# Sequence variation in a three-helix minibinder against a STAS/SEC14 domain

The target is a STAS/SEC14 domain-containing protein from Hymenobacter, and the chain shown may be one domain of it.

Target sequence: MFFALNSVAAQIEPDFQLIRWEWAGPIVREDFRAAFEKLVTCSTAHGITRWLADISRMPPVGIDEQAWLSEMWMEQFAAAGIQAVAVIEPIALHNQLVVESILADGRRYIRVEIQFFSDIPAALDWLAGSDQQAQQLEARWEQNKAQDKWGGPHPSLPE

The site combines a helical stretch from L93 to R108, a strand from V112 to F117, and neighbouring loops. It is chemically mixed: L103, F116 and F117 offer nonpolar surface, E89, E100, D105 and D119 carry negative charge, and R107, R108 and R111 carry positive charge.

The binder is a 91-residue minibinder with three helices followed by two strands. Its third helix and first strand supply most of the modelled contacts.

Starting binder sequence: SSSSSSLRLLRESLERLRELLEAHSEDPDVKRALKRISSASPETEEEVLRLVFRAIFALLRASRRSGKGSIRYSVRAKIDGDSVSAEVEIR

Modelled complex:
């Protein structure tokens, strides 16, 4: 199941209890918080235990949104039953600092294995358990993304 | 509660990361991380953990810039009451 919500594109892989999402577009305050809440509620509704969080191209997160993630969202995330998160490293240095702060601040609530990757294939291999399954998941992502055309023509073209 | 043993393990993890950073010391992100770690006096688990993440992100950037394959580092934050542990695995 593939869906797009503003700057977030996401795909649920039920056989792997996995959601893959990427942030590709601007940050608008209410949309940011709604997207992060949707990712948690969607995960609970579909029995998701594994996340691939592609934040590599996420624009710099403002201090209010950073505080909201630490103070409100992290507790919601911790309650969702997620067991493993693969994070694609953010390119923006500021967002690396945001990730550091959020994980350090929320560590009391987190019982999740988190690993950081520079590329999608390695992250999928870790989450799916084999390179063959990782390749299948990437192919489905690309197919669904091309068919959906980002919920409309080029709303946040990833290239 | 068991913060002193967690703090020691996190410091050991940071030391291993520091050695790995030194192996890539010509990279600008690695240099910046080494300076940060050298000048820091972390006193809490949270402070040490933040330096651990900075080291990891610097290594990931250096790996991407070097053109080598992905460097996969695992940081596992297990929270059991007040306890936090970190483990670093290189692939």
């Amino acid at each position: 199941m593939f869906f797009a919500l503003n700057s977030v594109a996401a795909q649920i892989e039920p056989d792997f209890q996995l959601i893959r999402w990427e942030w590709a577009g601007p940050i608008v305050r209410e949309d940011f918080r709604a997207a992060f809440e949707k990712l948690v509620t969607c995960s609970t509704a579909h029995g998701i235990t594994r996340w691939l969080a592609d934040i590599s191209r996420m624009p710099p997160v403002g201090i209010d949104e950073q505080a909201w993630l630490s103070e409100m969202w992290m507790e919601q995330f911790a309650a969702a039953g997620i067991q493993a998160v693969a994070v694609i490293e953010p390119i923006a240095l500021h967002n690396q600092l945001v990730v550091e702060s959020i994980l350090a601040d929320g560590r009391r609530y987190i019982r999740v294995e988190i690993q950081f990757f520079s590329d999608i294939p390695a992250a999928l291999d870790w989450l799916a358990g084999s390179d063959q399954q990782a390749q299948q998941l990437e192919a489905r992502w690309e197919q669904n993304k091309a068919q959906d055309k980002w919920g409309g023509p080029h709303p946040s073209l990833p290239e | 509660s068991s913060s002193s043993s967690s703090l020691r393990l996190l410091r050991e993890s940071l030391e291993r990361l520091r050695e790995l950073l030194e192996a890539h010391s010509e990279d600008p992100d690695v240099k910046r991380a080494l300076k940060r770690i050298s000048s820091a006096s972390p006193e809490t688990e949270e402070e040490v953990l933040r330096l651990v993440f900075r080291a990891i992100f610097a290594l990931l950037r250096a790996s991407r810039r070097s053109g080598k394959g992905s460097i996969r580092y695992s940081v596992r934050a297990k929270i059991d009451g007040d306890s936090v542990s970190a483990e670093v695995e290189i692939r």

Nothing here has been measured in a laboratory; the structures are computed, and each effect is called from how a structure prediction model scores the interface. Each variant is compared with the parent, the best design so far.

## 1. R64I

R64 sits on helix 3 of the binder. In the parent its side chain forms a salt bridge with target E89 and hydrogen-bonds to the backbone of target S118. The replacement is isoleucine.

With R64I, this binder is predicted to grip the target worse, and the parent is retained. The model does not place I64 reliably, so no new contacts can be read. Isoleucine has no charge to offer E89, which probably accounts for at least part of the loss.

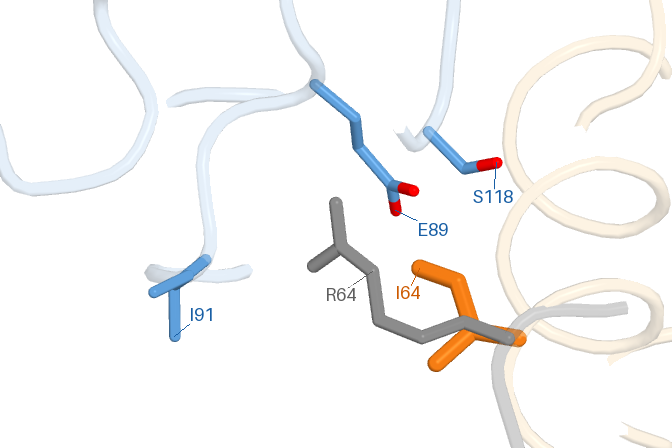
Close-up of R64I with target residues E89, I91 and S118; the old side chain is gray, the new one orange and the target's residues blue. Here and below, any dashes link polar atoms that lie close in one sampled model; the text follows the consensus of the predictions, so the two can differ.

## 2. R50V

R50, also on helix 3, lies against target S101 and A104 and forms a salt bridge with target D105. Valine replaces it.

What R50V produces, where the target is concerned, is essentially unaltered predicted binding, so the parent stays. V50 has no lasting contact with the target. Elsewhere, binder R64 gains a hydrogen bond to the backbone of target E89, while binder R61 loses one to the backbone of target I91. The salt bridge at position 50 thus appears dispensable in this parent.

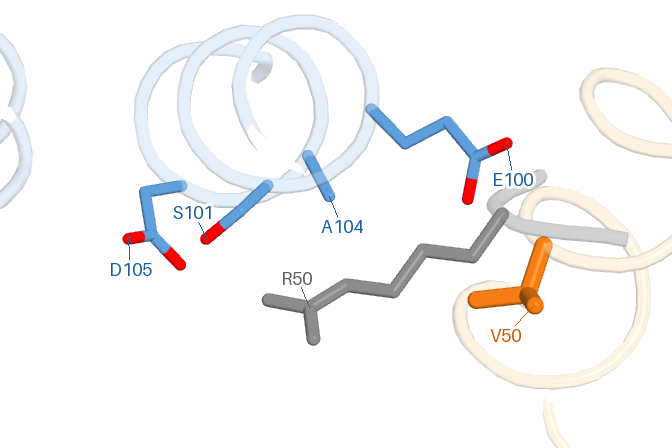
Close-up of R50V with target residues E100, S101, A104 and D105.

## 3. I79D

I79 is on the binder's first strand, where it rests on target R107, R108, Y109 and I110. The replacement is aspartate.

It seems from the prediction that the I79D variant binds the target less strongly than the parent, which is kept. The position of D79 is too uncertain to interpret. Nearby arginines might be expected to welcome an acid, yet the change also removes a nonpolar side chain, and that loss may outweigh any gain in charge pairing.

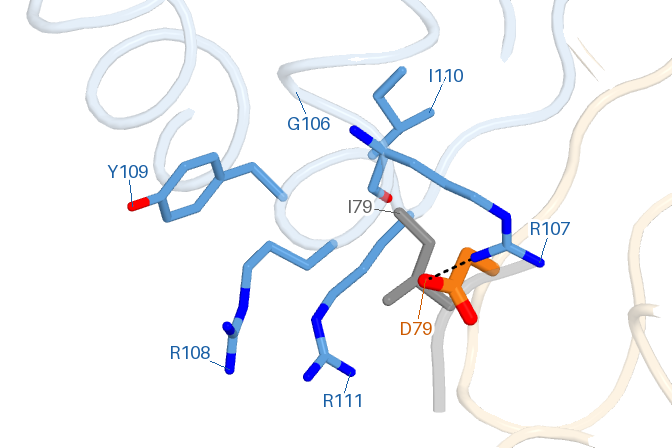
Close-up of I79D with target residues G106 to R111.

## 4. R72Q

R72, on strand 1, lies along target F117. Glutamine keeps a polar side chain there but removes the positive charge.

With R72Q, this binder is predicted to grip the target about the same, and the parent is unchanged. Q72 hydrogen-bonds to target D119, and binder R50 gains a hydrogen bond to target S101. A polar, uncharged group seems adequate here, probably because it can still pair with D119.

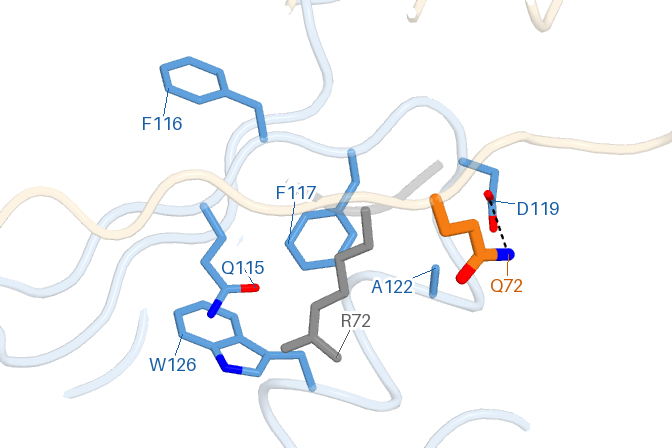
Close-up of R72Q with target residues Q115, F116, F117, D119, A122 and W126.

## 5. F57L + R61K

Both residues are on helix 3. F57 reaches target E89, Q96, V99, E100 and F116; R61 lies against Q96 and hydrogen-bonds to the backbone of I91. The replacements are leucine and lysine.

What F57L + R61K produces, where the target is concerned, is much weaker predicted binding, and the parent remains. Neither new side chain is placed dependably. The pair loses an aromatic ring and exchanges one positive group for another, so the ring may matter more, but the two effects cannot be separated.

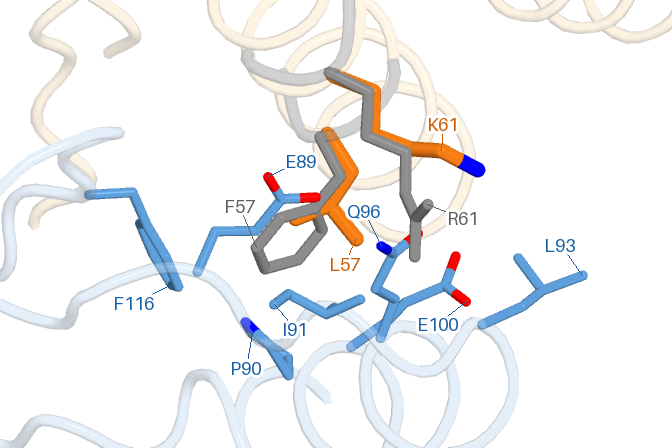
Close-up of F57L and R61K with target residues E89, P90, I91, L93, Q96, E100 and F116.

## 6. D82N

D82 is in the loop between the binder's two strands and has no lasting contact with the target. Asparagine removes its negative charge while nearly preserving its size.

It seems from the prediction that the D82N variant binds the target about as strongly as the parent, which is therefore retained. N82 makes no lasting contact either, consistent with the small effect.

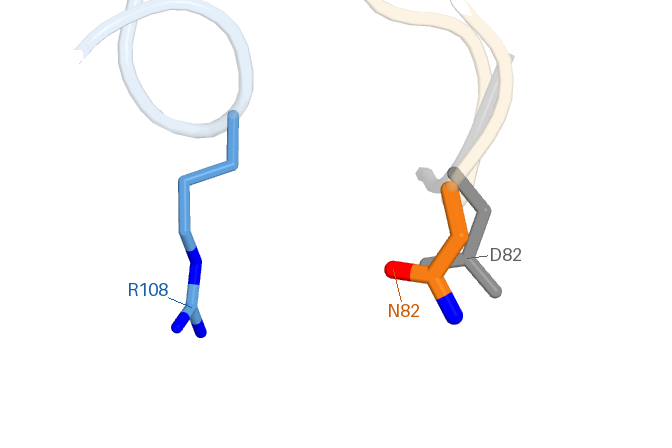
Close-up of D82N with target residue R108.

## 7. L60I

L60 lies in the middle of the helix 3 contact surface, against target E89, F116 and F117. Isoleucine is equally nonpolar but branches closer to the backbone.

With L60I, this binder is predicted to grip the target worse, and the parent stays in place. The contacts of I60 cannot be read with confidence. Since size and polarity hardly change, side-chain shape is the likeliest cause.

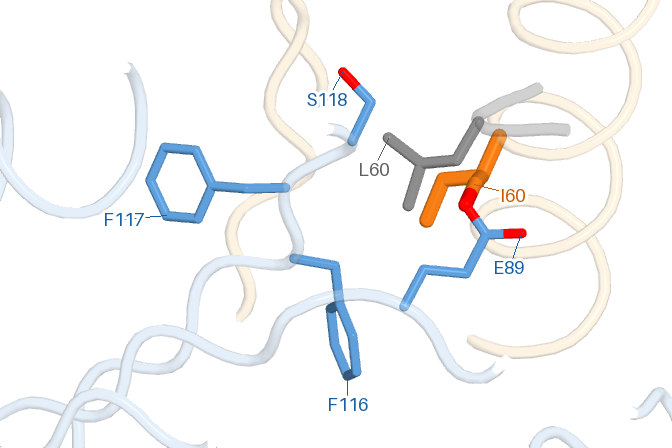
Close-up of L60I with target residues E89, F116, F117 and S118.

## 8. A77V + R91K

A77, on strand 1, only grazes target I110 and V112. R91, near the end of strand 2, has no lasting target contact. Valine and lysine replace them.

What A77V + R91K produces, where the target is concerned, is tighter predicted binding, and this variant becomes the new parent. V77 now rests on target F116 and shares a backbone-to-backbone hydrogen bond with I114, while K91 forms a salt bridge with target D125. Binder L49, S74 and V75 also gain contacts, with A104, F117 and F116 respectively. Valine's larger nonpolar side chain plausibly helps, but the contribution of each replacement remains unresolved.

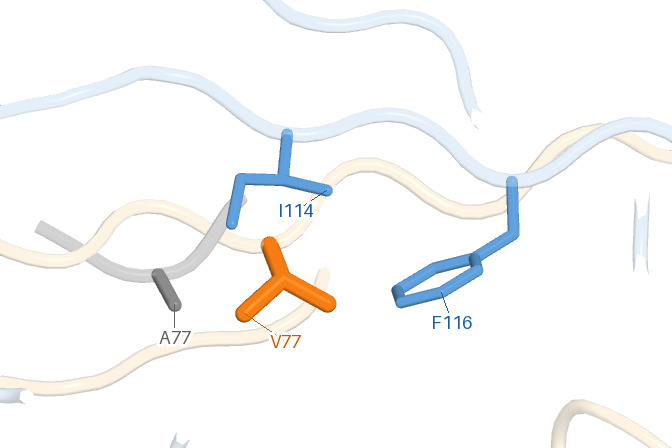
Close-up of A77V, with the old binder laid onto the new pose and target residues I114 and F116 shown.

## 9. R72G + V75R

In the new parent, R72 forms a salt bridge with target D119, and V75 shares a backbone-to-backbone hydrogen bond with target F116. Both are on strand 1. The replacements are glycine and arginine.

It seems from the prediction that the R72G + V75R variant binds the target far less strongly than the parent, which is kept. Neither new residue is modelled clearly. One change removes a charge that faced D119 and the other introduces a large charged group, so either could contribute.

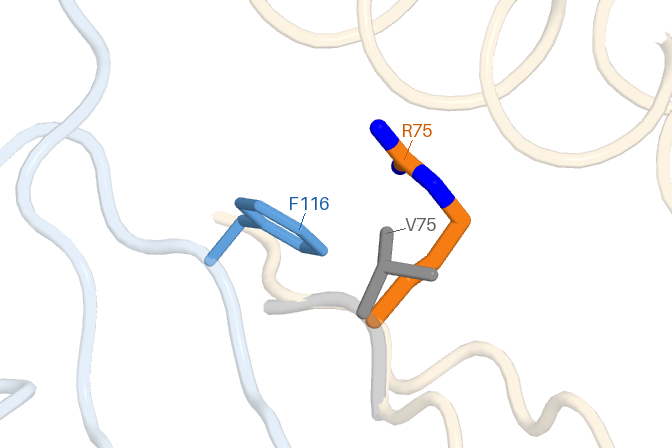
Close-up of V75R with target residue F116.

## 10. R72H + V84R

R72 again pairs with target D119, while V84, on strand 2, lightly touches target R107. Histidine and arginine replace them.

With R72H + V84R, this binder is predicted to grip the target worse, and the parent is unchanged. H72 has only marginal contact with D119. R84 reaches A104 and hydrogen-bonds to its backbone, but binder S74, I79 and G81 lose contacts with Q115, R107 and I110. Placing an arginine near R107 may be unfavourable, though the paired change prevents a firm assignment.

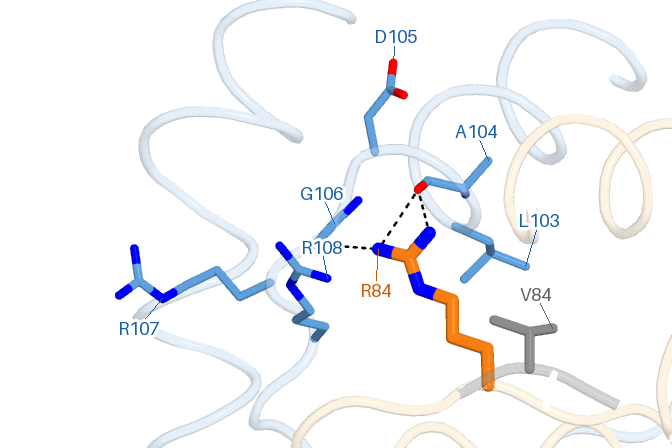
Close-up of V84R with target residues L103, A104, D105, G106, R107 and R108.

## 11. E46Q

E46, on helix 3, sits close to target D105, an acid near an acid. Glutamine removes the binder's charge.

What E46Q produces, where the target is concerned, is weaker predicted binding, so the parent remains. This is surprising, because Q46 gains a hydrogen bond to D105 and the like-charge proximity disappears. Binder R64 loses its hydrogen bond to the backbone of S118, but the contacts do not convincingly explain the result.

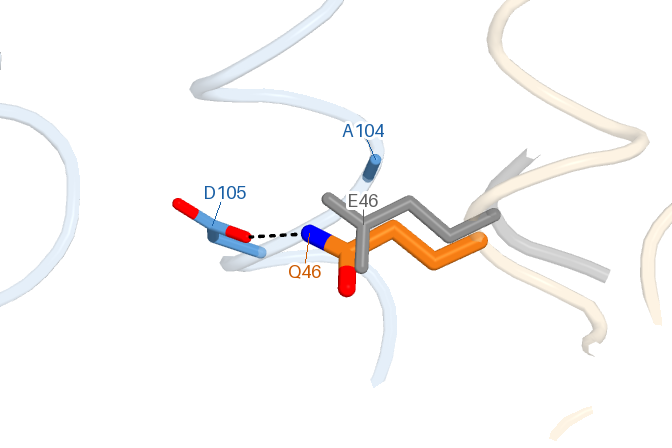
Close-up of E46Q with target residues A104 and D105.

## 12. I79V

I79 lies against target R107 and I110 and shares a backbone-to-backbone hydrogen bond with V112. Valine is a slightly smaller nonpolar replacement.

It seems from the prediction that the I79V variant binds the target less strongly than the parent, which is retained. V79 still reaches R107 and I110, but the hydrogen bond with V112 is lost, as is the contact between binder S74 and target F117. The smaller side chain probably fills this site less well.

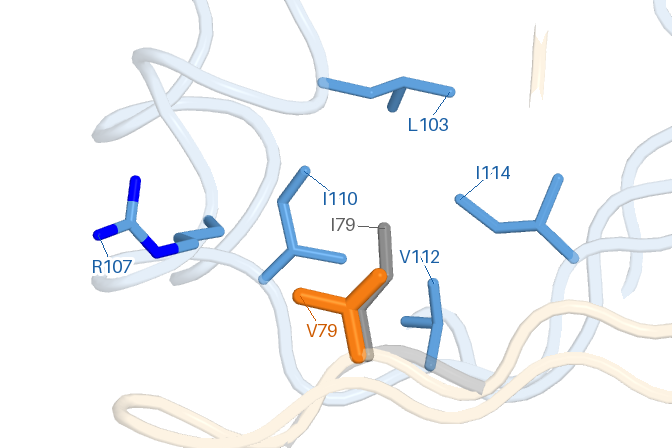
Close-up of I79V with target residues L103, R107, I110, V112 and I114.

## 13. L60S + K78R

L60 rests on target E89, F116 and F117, and K78, on strand 1, lies against target E113. Serine and arginine replace them.

With L60S + K78R, this binder is predicted to grip the target worse, and the parent stays. S60 hydrogen-bonds to E89, while R78 makes only slight contact with V112 and E113. The salt bridge between binder R72 and target D119 also disappears. Losing leucine's nonpolar bulk is a plausible cause, although K78R may contribute.

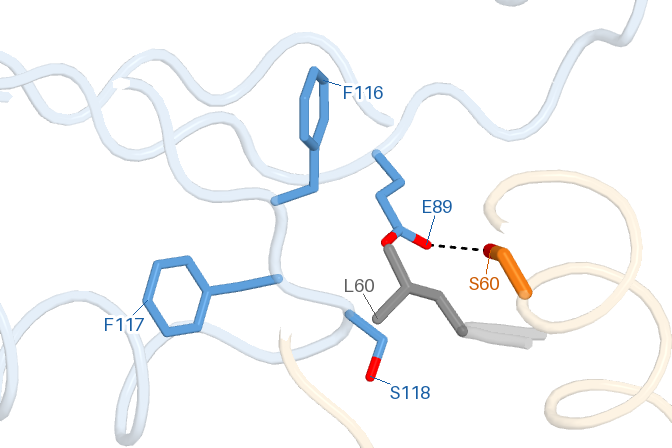
Close-up of L60S with target residues E89, F116, F117 and S118.

## 14. V75T + V77A

V75 and V77 each share a backbone-to-backbone hydrogen bond with the target, at F116 and I114 respectively; V77 also rests on F116. The replacements are threonine and alanine.

What V75T + V77A produces, where the target is concerned, is weaker predicted binding, and the parent is kept. The model leaves both new residues poorly defined. Alanine offers less nonpolar surface than valine, which may contribute, but threonine changes at the same time.

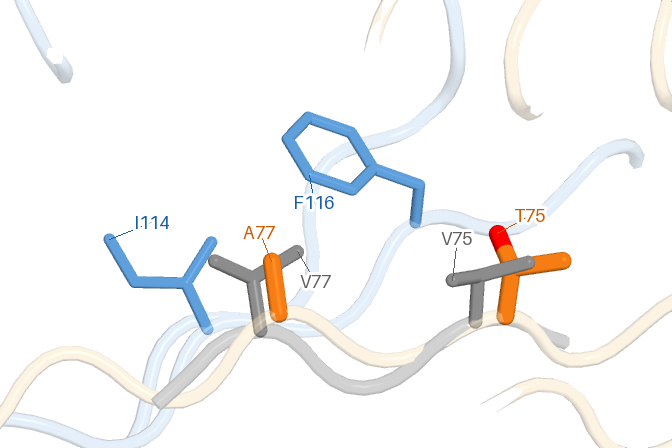
Close-up of V77A and V75T with target residues I114 and F116.

## 15. D82G

D82, in the loop between the strands, now makes slight contact with target R107 and R108. Glycine removes its side chain altogether.

It seems from the prediction that the D82G variant binds the target more strongly than the parent, and it becomes the new parent. G82 shares a backbone-to-backbone hydrogen bond with R107, although binder R76 loses contact with Q115 and K91 loses its salt bridge with D125. Since D82N made little difference in an earlier parent, glycine's small size and flexibility are a likelier explanation than charge removal alone.

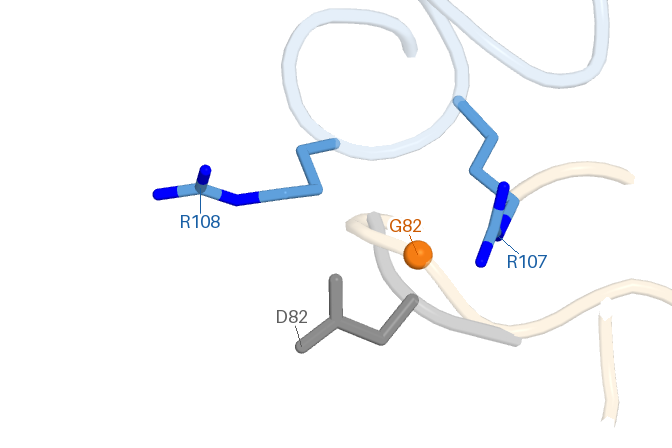
Close-up of D82G with target residues R107 and R108.

## 16. L60Q

L60 lies against target E89 and F116. Glutamine is similar in length but polar.

With L60Q, this binder is predicted to grip the target far worse, and the parent is unchanged. Q60 still touches both residues and adds a hydrogen bond to the backbone of F116. However, binder R50, S74 and V75 lose contacts with E100, F117 and F116. A polar group probably suits this largely nonpolar position poorly, despite its new hydrogen bond.

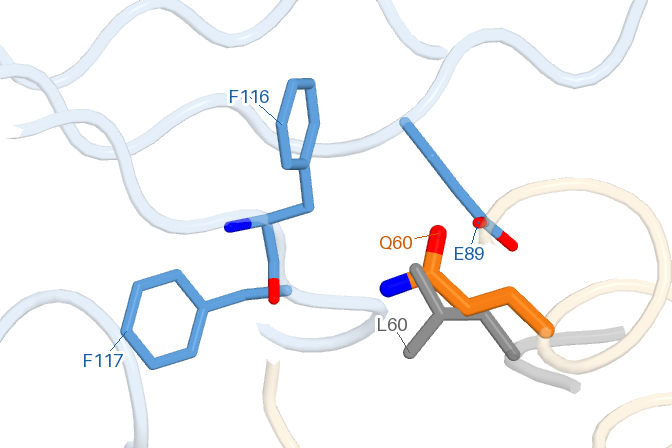
Close-up of L60Q with target residues E89, F116 and F117.

## 17. S6R

S6 is on helix 1, away from the main contact surface, and has no lasting contact with the target. Arginine adds length and positive charge.

What S6R produces, where the target is concerned, is tighter predicted binding, and this variant becomes the parent. R6 makes no lasting target contact either. Binder I79 gains contact with V112, while G81 loses a backbone-to-backbone hydrogen bond with I110. These contacts do not explain the improvement.

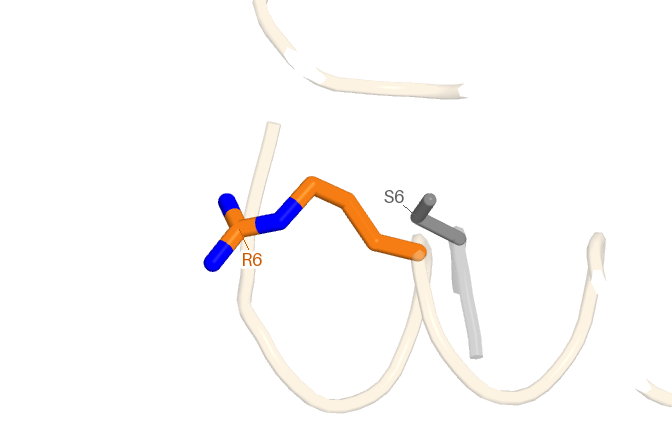
Close-up of S6R, with no target residue close enough to be drawn.

## 18. E89I

Binder E89, distinct from target E89, is on strand 2 and lightly touches target Q115. Isoleucine replaces the acid with a nonpolar side chain.

It seems from the prediction that the E89I variant binds the target more strongly than the parent, and the replacement is carried forward. I89 still only skims Q115, but the salt bridge between binder K91 and target D125 returns. Removing a negative charge from near K91 may help, though the direct contacts offer little support for any one cause.

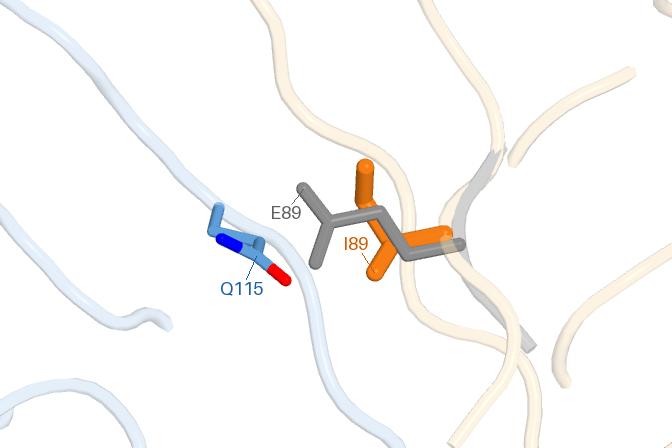
Close-up of E89I with target residue Q115.

## The final design

The E89I variant is the best design overall. It carries S6R, A77V, D82G, E89I and R91K, and is predicted to bind far more strongly than the starting design.

Final binder sequence: SSSSSRLRLLRESLERLRELLEAHSEDPDVKRALKRISSASPETEEEVLRLVFRAIFALLRASRRSGKGSIRYSVRVKIDGGSVSAEVIIK

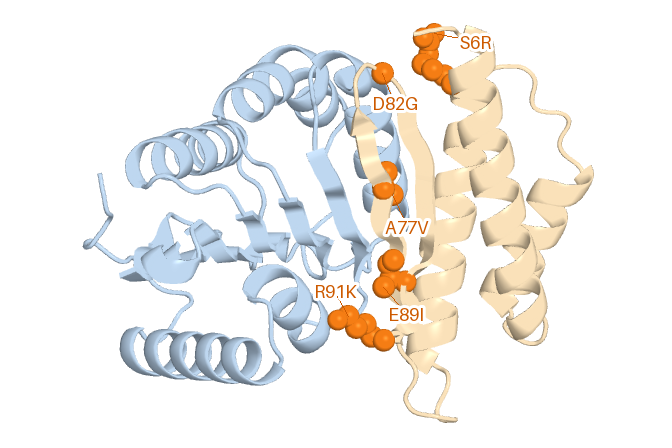
The whole final complex, with the target pale blue, the binder pale orange and the side chains that differ from the start shown as orange spheres.

## What this target wants from a binder

The predictions favour a nonpolar core on helix 3, set against target F116 and its neighbours. Position 60 is the best tested: leucine outperforms isoleucine and glutamine, and serine also does worse when combined with K78R. Phenylalanine at 57 appears valuable, but only a paired change tests it.

On strand 1, position 79 favours isoleucine over both valine and aspartate. Valine at 77 is supported by two paired comparisons, neither of which isolates it. Its neighbour V75 is likewise tested only in pairs, so the case for keeping it is tentative.

Charge matters selectively. Arginine at 64 suits target E89, whereas R50 tolerates valine and R72 tolerates glutamine, at least in the starting design. E46 is best retained, even though its position near D105 looks unfavourable. Glycine is favoured at 82, while the benefits of arginine at 6 and isoleucine at 89 lack a clear contact-based explanation.

The main things to avoid are polar replacements at position 60, loss of nonpolar bulk at 79, and the assumption that one new hydrogen bond will repay a disrupted interface. Whether any of these designs truly binds remains unknown.